# Antibody Fv variants against a DUF2188 domain-containing protein

The target was a DUF2188 domain-containing protein from Bacillaceae.

Target sequence: MSRMIVTVKRGKKWANILDGNYRSSSTHLTQQDAIEVAKNRAQQKGYEHVIYRKDGTIREVNKYLPLTIQK

Starting Fv, with heavy chain (HC) and light chain (LC) each numbered sequentially: VH: EVQLVQSGAEVKKPGESLKISCKGSGYTFTDYYIGWVRQMPGKGLEWMGVIYAGDSDTRYSPSFQGQVTISADKSISTAYLQWSSLKASDTAMYYCAREHEESEDDDGYDDTDVWGKGTTVTVSS VL: QSVLTQPPSASGTPGQRVTISCSGSSSKIEYTSIYWYQQLPGTAPKLFIYRNDNRLSGVPDRFSGSKSGTSASLAISGLRSEDEADYYCAALDVIIDITVFGTGTKVTVL

Here is the predicted structure of the unmutated complex.
């Protein structure tokens, strides 16, 4: 099954979180920067990318094929 | 062998302070989160909070924020849970557990589920 | 705050299949990794299933996890007396940044 990376607001910054981890894989000042980093990783690894709005609702869900399939 | 060894059972009175411990061995203590879980008599499991031993990044469940302090002393590979003033409702079993960090490789996950045997805390007059 | 609801009990005779549900809000369960723990009487919990459907090493293959839409399930096929325990689902609530346990299910073998 595909794994997931989640982009979510964390205090004044935006965090990318792999699966159910407590520690974020990266943090960024803007949602756009966080999305770009998480999207690149999700495309490379074939993760599902779940993007939250600051109010906690889901903004967007993107599903990607692993790079090994795309090559 | 990876182990978490918890301090012994405690019998206390309301208003007393208490600090219980969870000592890790067989792994690099500073690379993992340690979490604390409460189980009241006859009740389910509750995550209280976690600490990353490497930098003391600490997070509390809202129900426990301000009620307990989670800390670690990395020089002796030990995490702590402490109360400044115990209540009778603090009577419970307290477990520590080494939280995993999901890696992109997945290879080590099967060996990361490690729990202490628990510390019974009884608070009564 | 997230609530993961499980039936309080489930039972079966040896050899039967028992299924335990774990439900919460539809958007959270669908896009959340679900973990399953077994707690034998008088012992610490033990992780059985990680990331929805992956068994830890040493967990019998009669234990299986699944997730569909608004709910996750733990199934025990070929029920045995040693399976009598409490079972908990768990998930990280990424919005409030806490792990939540489900309400727990006591499995009884008749």
């Amino acid at each position: 099954m595909s794994r997931m990376i989640v982009t979510v607001k964390r205090g004044k910054k935006w965090a990318n979180i792999l699966d159910g981890n407590y520690r974020s894989s990266s943090t960024h000042l803007t949602q756009q920067d966080a999305i770009e980093v998480a999207k690149n990783r999700a495309q490379q690894k074939g993760y599902e990318h779940v993007i939250y709005r600051k109010d906690g609702t889901i903004r967007e869900v993107n599903k990607y094929l692993p790079l090994t399939i795309q090559k | 062998e990876v182990q978490l060894v918890q301090s012994g059972a405690e019998v206390k009175k309301p208003g007393e302070s208490l600090k219980i411990s969870c000592k890790g061995s067989g792994y690099t203590f500073t690379d993992y989160y340690i979490g604390w879980v409460r189980q009241m008599p006859g009740k389910g499991l509750e995550w209280m909070g976690v600490i990353y031993a490497g930098d003391s990044d600490t997070r509390y469940s809202p129900s426990f924020q301000g009620q307990v302090t989670i800390s670690a002393d990395k020089s002796i590979s030990t995490a702590y849970l402490q109360w400044s003033s115990l209540k009778a409702s603090d009577t419970a079993m307290y477990y520590c557990a080494r939280e995993h960090e999901e890696s992109e490789d997945d290879d080590g996950y099967d060996d990361t589920d490690v729990w202490g045997k628990g510390t019974t805390v009884t608070v009564s007059s | 705050q997230s609530v993961l609801t499980q039936p309080p009990s489930a039972s079966g005779t040896p050899g039967q299949r028992v299924t335990i549900s774990c439900s919460g809000s539809s958007s959270k369960i669908e896009y959340t990794s679900i973990y399953w723990y077994q707690q034998l009487p008088g012992t610490a919990p033990k992780l059985f299933i990680y990331r929805n459907d992956n068994r830890l090493s040493g967990v019998p293959d009669r234990f299986s996890g699944s997730k569909s839409g608004t709910s996750a399930s733990l199934a025990i096929s070929g029920l045995r007396s040693e399976d009598e325990a409490d079972y908990y689902c768990a998930a990280l609530d990424v919005i409030i940044d806490i792990t939540v346990f489900g309400t727990g299910t006591k499995v009884t073998v008749l």

Every structure and binding outcome here came from prediction, and nothing was measured.

## 1. LC R51W + D53F

This variant ranked lower than the parent sequence. LC R51, in CDR-L2, had rested against target R3 and D19, despite sharing a positive charge with R3. Tryptophan kept only the R3 contact, while LC F53 packed on target M1 and LC S33 gained a hydrogen bond to target D19. Relieving the like-charge pairing and adding aromatic bulk apparently did not make up for losing the arginine beside that acidic residue.

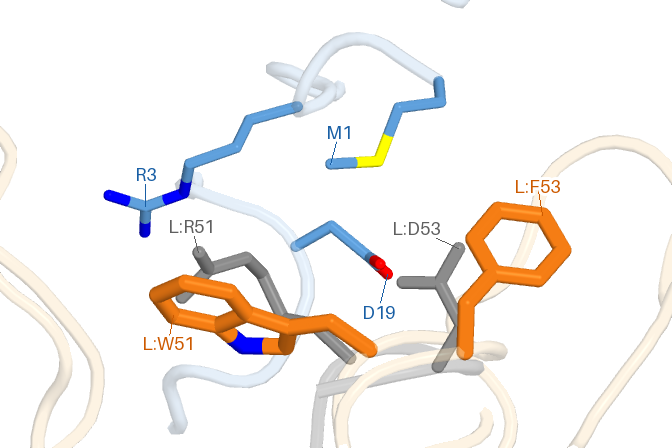
LC R51W + D53F near target M1, R3 and D19, with old side chains in gray, new ones in orange and target residues in blue. These views use one predicted model apiece and draw its polar contacts as dashes; the description keeps to bonds found in a majority of the models.

## 2. HC D55N + S103P, LC S33W

The combination was predicted to be severely damaging. Neutral HC N55, in CDR-H2, lost the aspartate's salt bridge to target R23, while HC P103 preserved the CDR-H3 backbone hydrogen bond to target R3. In CDR-L1, tryptophan replaced a serine that had only grazed the target. It covered target M1, S2, R3 and D19 and hydrogen-bonded to D19, which lost its contact with LC R51. Crowding by the large ring was one possible cause.

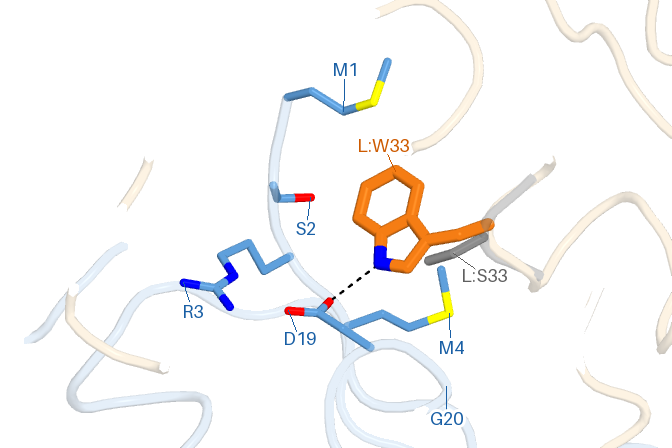
LC S33W with target M1, S2, R3, M4, D19 and G20.

## 3. HC D55E, LC S27V + S33H

These substitutions came out behind in the prediction. HC E55 kept the negative charge but not the salt bridge to target R23, and LC position 27 made no stable contact as either residue. LC H33 packed on target M4 and D19 and hydrogen-bonded to D19. As with tryptophan, LC R51 lost its contact with target D19, suggesting that a ring at position 33 competed for that space.

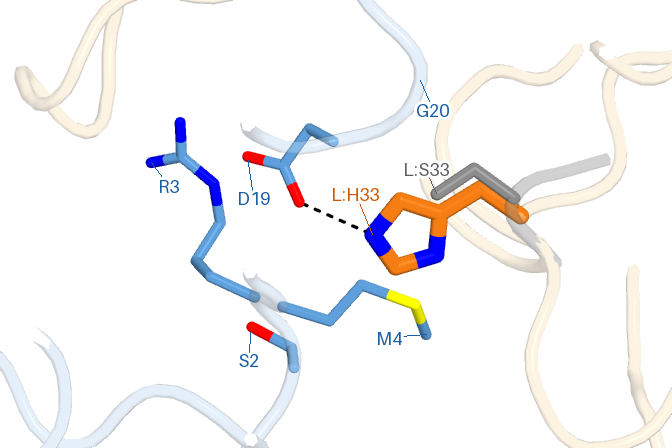
LC S33H with target S2, R3, M4, D19 and G20.

## 4. LC Y31E + I95A + D97I

A much weaker binder was expected, and no reliable complex was modelled. In the parent sequence, LC Y31 lay across V50, I58 and V61, a hydrophobic patch of the target. In CDR-L3, LC I95 touched target Y52 and G56, and LC D97 formed a salt bridge with target R10. Putting a charge on the patch while shrinking a nearby nonpolar side chain was a plausible cause.

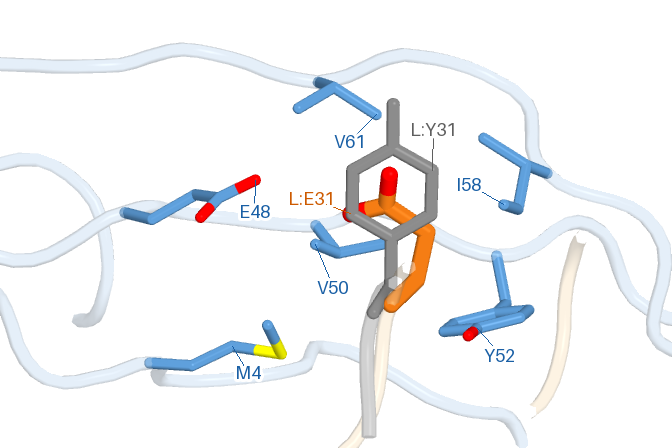
LC Y31E with target M4, E48, V50, Y52, I58 and V61.

## 5. HC R59S, LC Y31D + D97Y

This set ranked far lower, with the Fv's placement left uncertain. It removed the CDR-H2 arginine that hydrogen-bonded to the backbone of target Y22, along with the acidic partner of target R10. A short, charged aspartate at LC 31 also seemed a poor match for the target's valines and isoleucine, though the effects could not be separated.

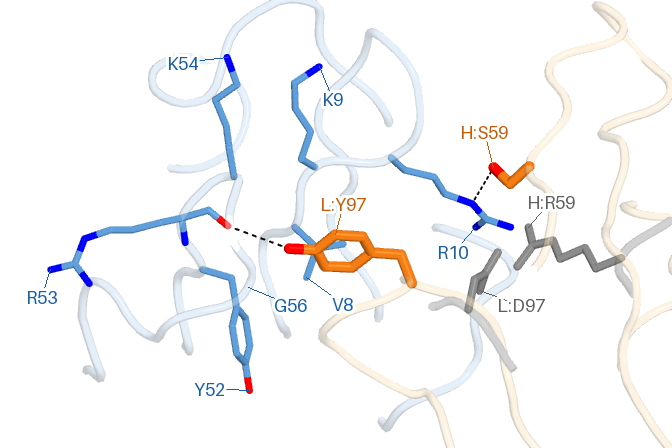
LC D97Y and HC R59S with target V8, K9, R10, Y52, R53, K54 and G56.

## 6. HC E101Q + E104I, LC S33H

The prediction put this variant far behind and gave no trustworthy binding mode. In CDR-H3, HC E101 had packed on target N21, and HC E104 had formed a salt bridge with the helical target residue R41. LC S33H had carried a smaller penalty in variant 3, so stripping two acidic groups from this loop may have added to the damage.

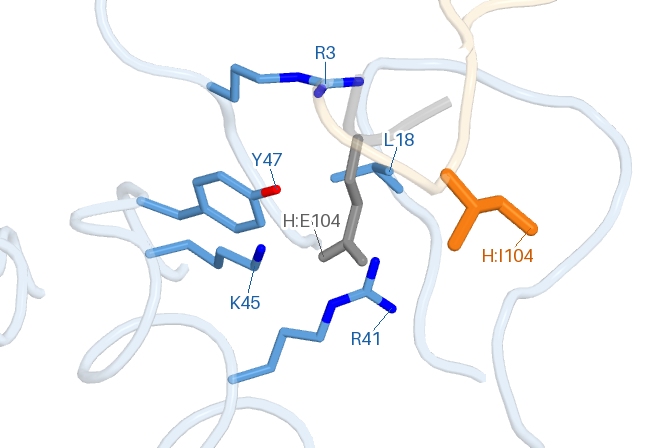
HC E104I with target R3, L18, R41, K45 and Y47.

## 7. HC R59Q, LC D53S + D97E

All three were predicted to be tolerated together, and the parent sequence was retained. LC E97 preserved both the packing and the salt bridge with target R10, so either acid could reach it. HC Q59 lost the hydrogen bond to the target Y22 backbone, while LC T99 gained a backbone hydrogen bond with that residue. LC S53 gave up only a marginal contact with target M1.

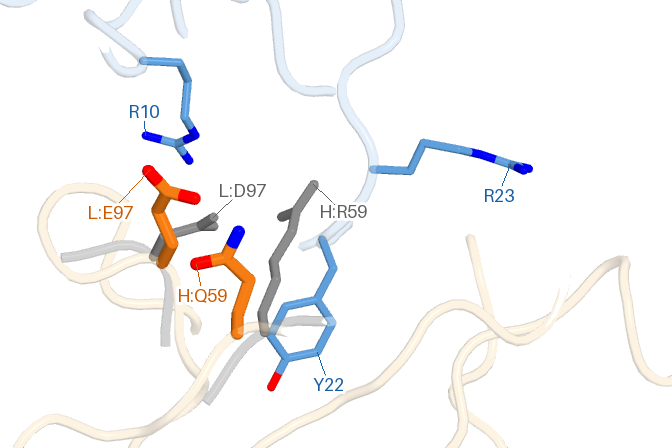
LC D97E and HC R59Q with target R10, Y22 and R23.

## 8. HC Y33E, LC Y31V

This pair was predicted to be highly damaging, and the model settled on no dependable pose. HC Y33, in CDR-H1, had packed on target Y22 and R23, so both chains lost an interface ring. Valine kept LC 31 nonpolar but was probably too short to span target V50, I58 and V61.

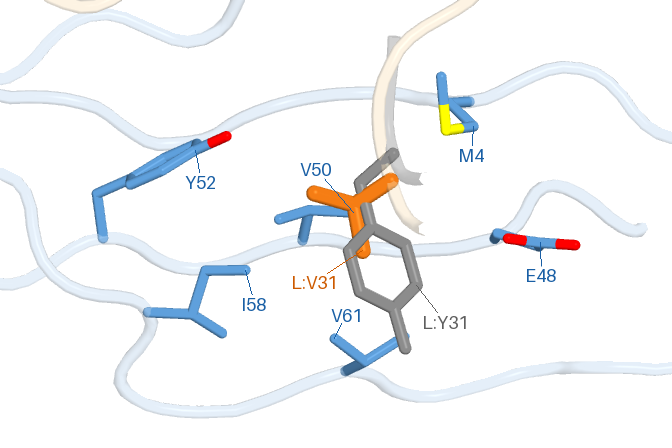
LC Y31V with target M4, E48, V50, Y52, I58 and V61.

## 9. HC D105F, LC Y31K + R51G

The variant ranked well below the parent sequence and could not be docked with confidence. HC D105 had only brushed target R3. The light chain had more to lose: the tyrosine on the hydrophobic patch and the arginine against target R3 and D19. Those losses were the likelier explanation.

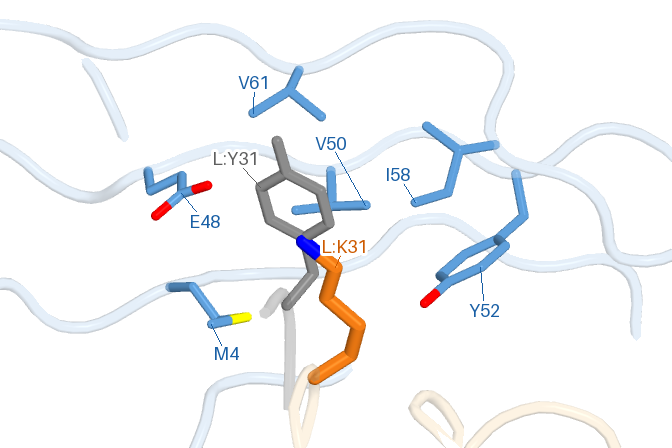
LC Y31K with target M4, E48, V50, Y52, I58 and V61.

## 10. HC D55Q + R59E, LC Y31I

Far weaker binding was predicted, again without a credible complex. CDR-H2 lost the residues that had bonded to target R23 and the Y22 backbone, with a charge reversal at HC 59. Isoleucine at LC 31 was hydrophobic but lacked tyrosine's broad, flat face, which may have mattered on the patch.

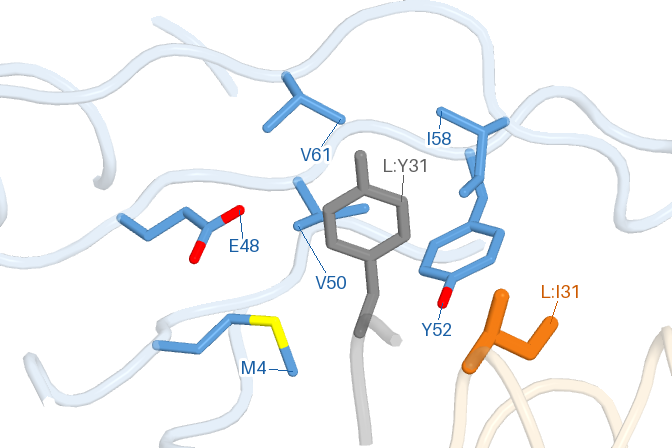
LC Y31I with target M4, E48, V50, Y52, I58 and V61.

## 11. LC R51S + D53Q

These two came out behind in the prediction. LC S51 made no lasting contact, and LC Q53 remained at the fringe of target M1. Gains elsewhere, including HC E104 against target L18 and a hydrogen bond from LC S33 to target D19, did not compensate. Together with variant 1, this suggested that the arginine was useful despite the nearby target R3.

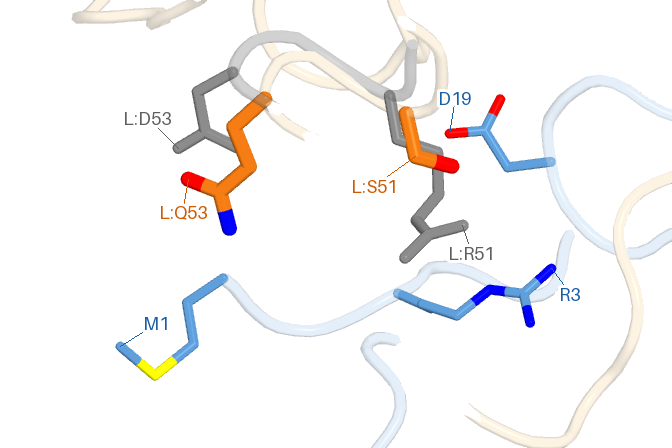
LC R51S + D53Q with target M1, R3 and D19.

## 12. HC V50L + D55T, LC T99L

The ranking was essentially unchanged, and the parent sequence stayed. Both leucines packed on target Y22, as their predecessors had, although LC L99 could not keep threonine's hydrogen bond to it. HC T55 lost the salt bridge to target R23. That bridge therefore looked dispensable, at least here, and was a doubtful explanation for variants 2 and 3.

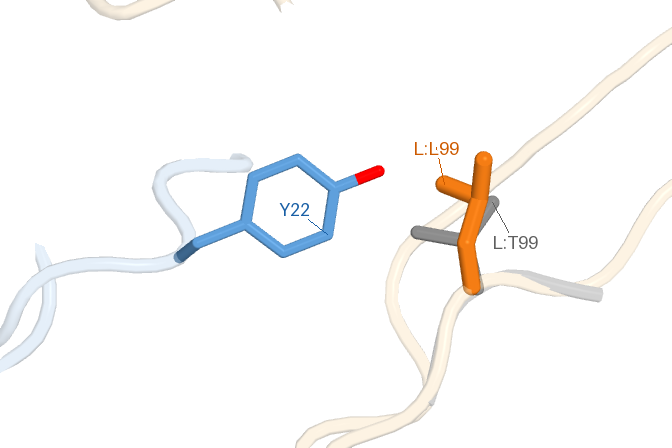
LC T99L with target Y22.

## 13. HC E101D, LC T32L + D97I

This combination was predicted to be advantageous and became the parent sequence. HC D101 still packed on target N21 and added hydrogen bonds to the backbone of target Y22 and R23. The shorter side chain plausibly held its carboxylate at a better distance from that loop. LC L32, like threonine, only skimmed target M4. LC I97 gave up the salt bridge to target R10 but packed on R10 and Y22, and LC S33 gained a hydrogen bond to target D19. No substitution could be credited alone.

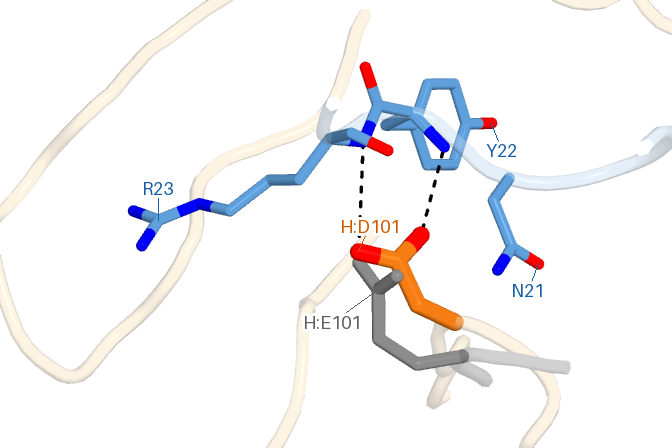
HC E101D with target N21, Y22 and R23.

## 14. LC V94I + I97D + T99R

A stronger binder was expected, and all three CDR-L3 substitutions were carried forward. LC I94 extended valine's packing on target V6 and Y52 to I17, and its backbone hydrogen-bonded to target R10. Restoring LC D97 brought back the salt bridge with target R10. LC R99 kept a hydrogen bond to target Y22 and reached the backbone of target G20. Fuller packing on the strands and the added polar bonds probably acted together.

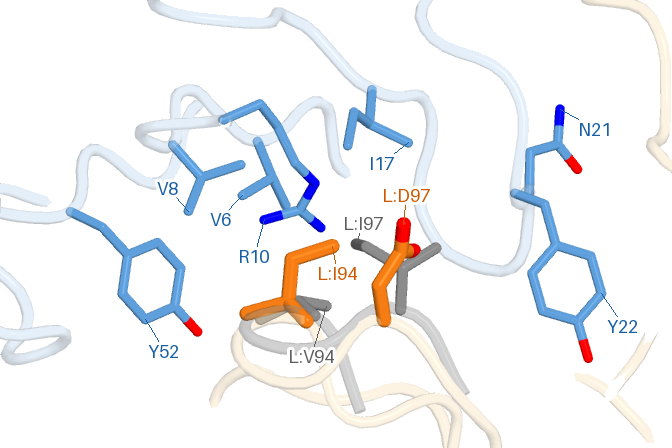
LC V94I + I97D with target V6, V8, R10, I17, N21, Y22 and Y52.

## 15. HC S103P + D106S

The pair ranked higher and was adopted into the parent sequence. HC P103 retained the backbone hydrogen bond to target R3, and HC 106 had no stable contact before or after. The gains lay elsewhere: HC E102 added packing and a backbone hydrogen bond with target R3, and LC R99 packed on target Y22. Proline may have steadied CDR-H3, or removing a charge may have eased repulsion within this acidic loop. The proline alone was thus unlikely to explain variant 2.

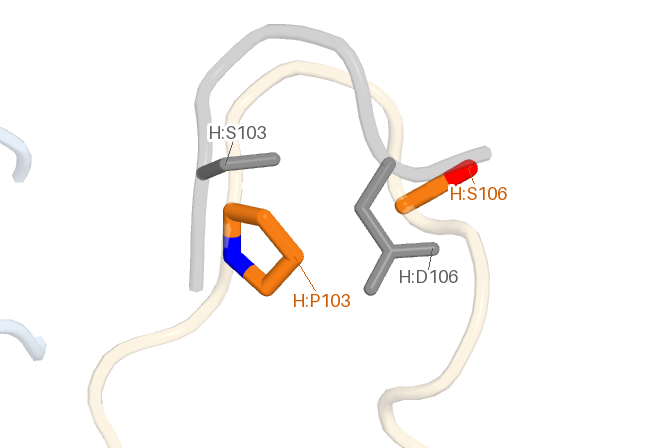
HC S103P + D106S, with no target residue near enough to be drawn.

## 16. HC Y33E, LC K28R + Y31K

This variant was predicted to be damaging despite new contacts. HC E33 still touched target Y22, and LC R28 reached target Y52. LC K31 lay along target V50, I58 and V61, added M4 and formed a salt bridge with target E48, while the framework residue LC K67 lost target M1. The contacts did not explain the decline, though flexible, charged side chains may have packed less well than the two rings.

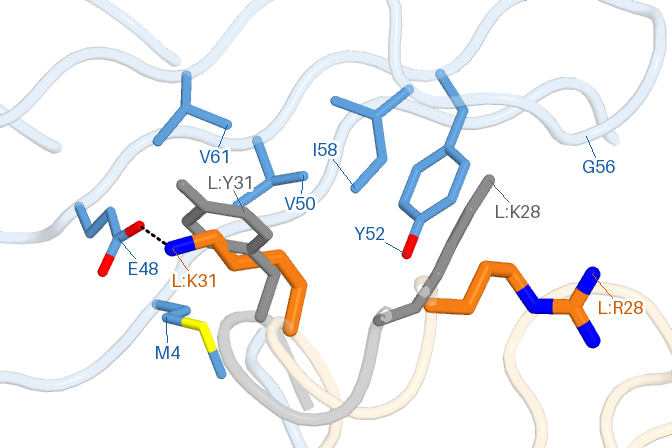
LC Y31K + K28R with target M4, E48, V50, Y52, G56, I58 and V61.

## 17. HC D101R, LC Y31A + L32M

These substitutions came out far behind in the prediction. HC R101 lost all of aspartate's contacts with target N21, Y22 and R23. Backbone hydrogen bonds from HC E102 to target R3 and N21, and from HC P103 to target R3, also disappeared, suggesting that CDR-H3 had shifted. LC A31 scarcely reached the hydrophobic patch, and LC M32 stayed peripheral. A new salt bridge between HC E104 and target R3 did not offset the losses.

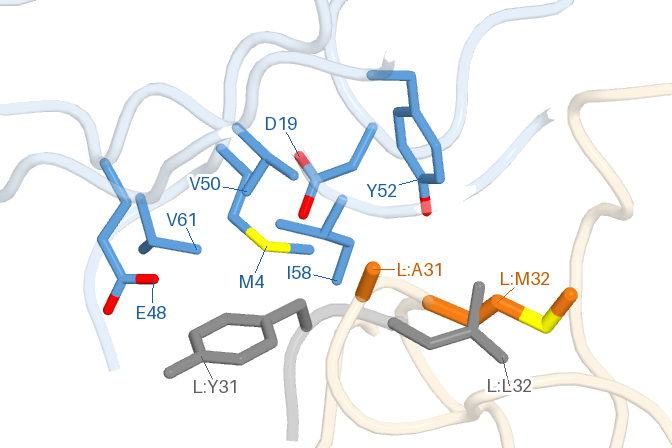
LC Y31A + L32M with target M4, D19, E48, V50, Y52, I58 and V61.

## 18. HC Y33M, LC S33G

A weaker binder was expected from this pair. HC M33 kept contact with target Y22, but HC R59 stopped packing on it and sat near the like-charged target R23, which gained a salt bridge with HC D57. LC G33 lost both of serine's hydrogen bonds to target D19. That loss could have contributed, as could the missing aromatic ring.

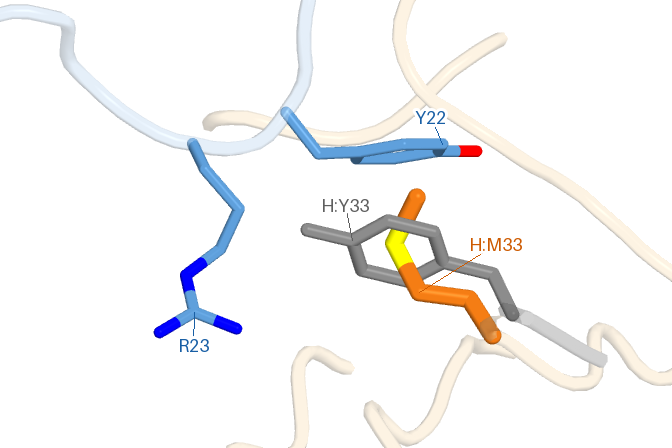
HC Y33M with target Y22 and R23.

## Final design and what the target favored

Variant 15 was the best overall, ranking far above the start with a confidently predicted interface. It carried HC E101D + S103P + D106S and LC T32L + V94I + T99R.

Final sequence: VH: EVQLVQSGAEVKKPGESLKISCKGSGYTFTDYYIGWVRQMPGKGLEWMGVIYAGDSDTRYSPSFQGQVTISADKSISTAYLQWSSLKASDTAMYYCAREHDEPEDSDGYDDTDVWGKGTTVTVSS VL: QSVLTQPPSASGTPGQRVTISCSGSSSKIEYLSIYWYQQLPGTAPKLFIYRNDNRLSGVPDRFSGSKSGTSASLAISGLRSEDEADYYCAALDIIIDIRVFGTGTKVTVL

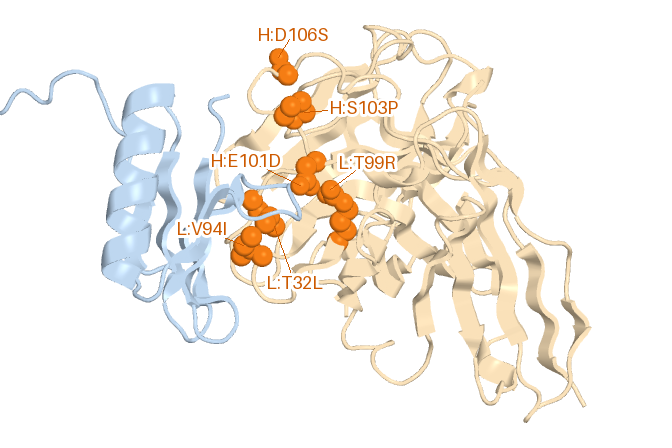
The final complex, with the target in pale blue, the Fv in pale orange and side chains that differ from the start as orange spheres.

The predictions favored surrounding target Y22 with packing from HC Y33, HC V50 and LC L92, and hydrogen bonds from HC E99 and LC R99. The backbone of that target loop suited a short acid at HC 101. Further along CDR-H3, HC E102 and E104 supplied negative charges for target R3 and R41, with proline accepted between them.

On the light chain, the predictions favored tyrosine at 31 over target V50, I58 and V61, and isoleucines at 94 and 95 against target Y52 and its neighbors. They also favored a small hydrogen-bonding serine at LC 33 for target D19, arginine at LC 51 and an acid at LC 97 for target R10, although that salt bridge was not essential. HC 55 and 59 allowed some neutral replacements.

Changes to avoid were charged or smaller side chains at LC 31, rings or glycine at LC 33, arginine at HC 101, and replacement of HC Y33 or LC R51. Every variant with one of these ranked lower, though each also carried other substitutions, so the individual effects remained inferences.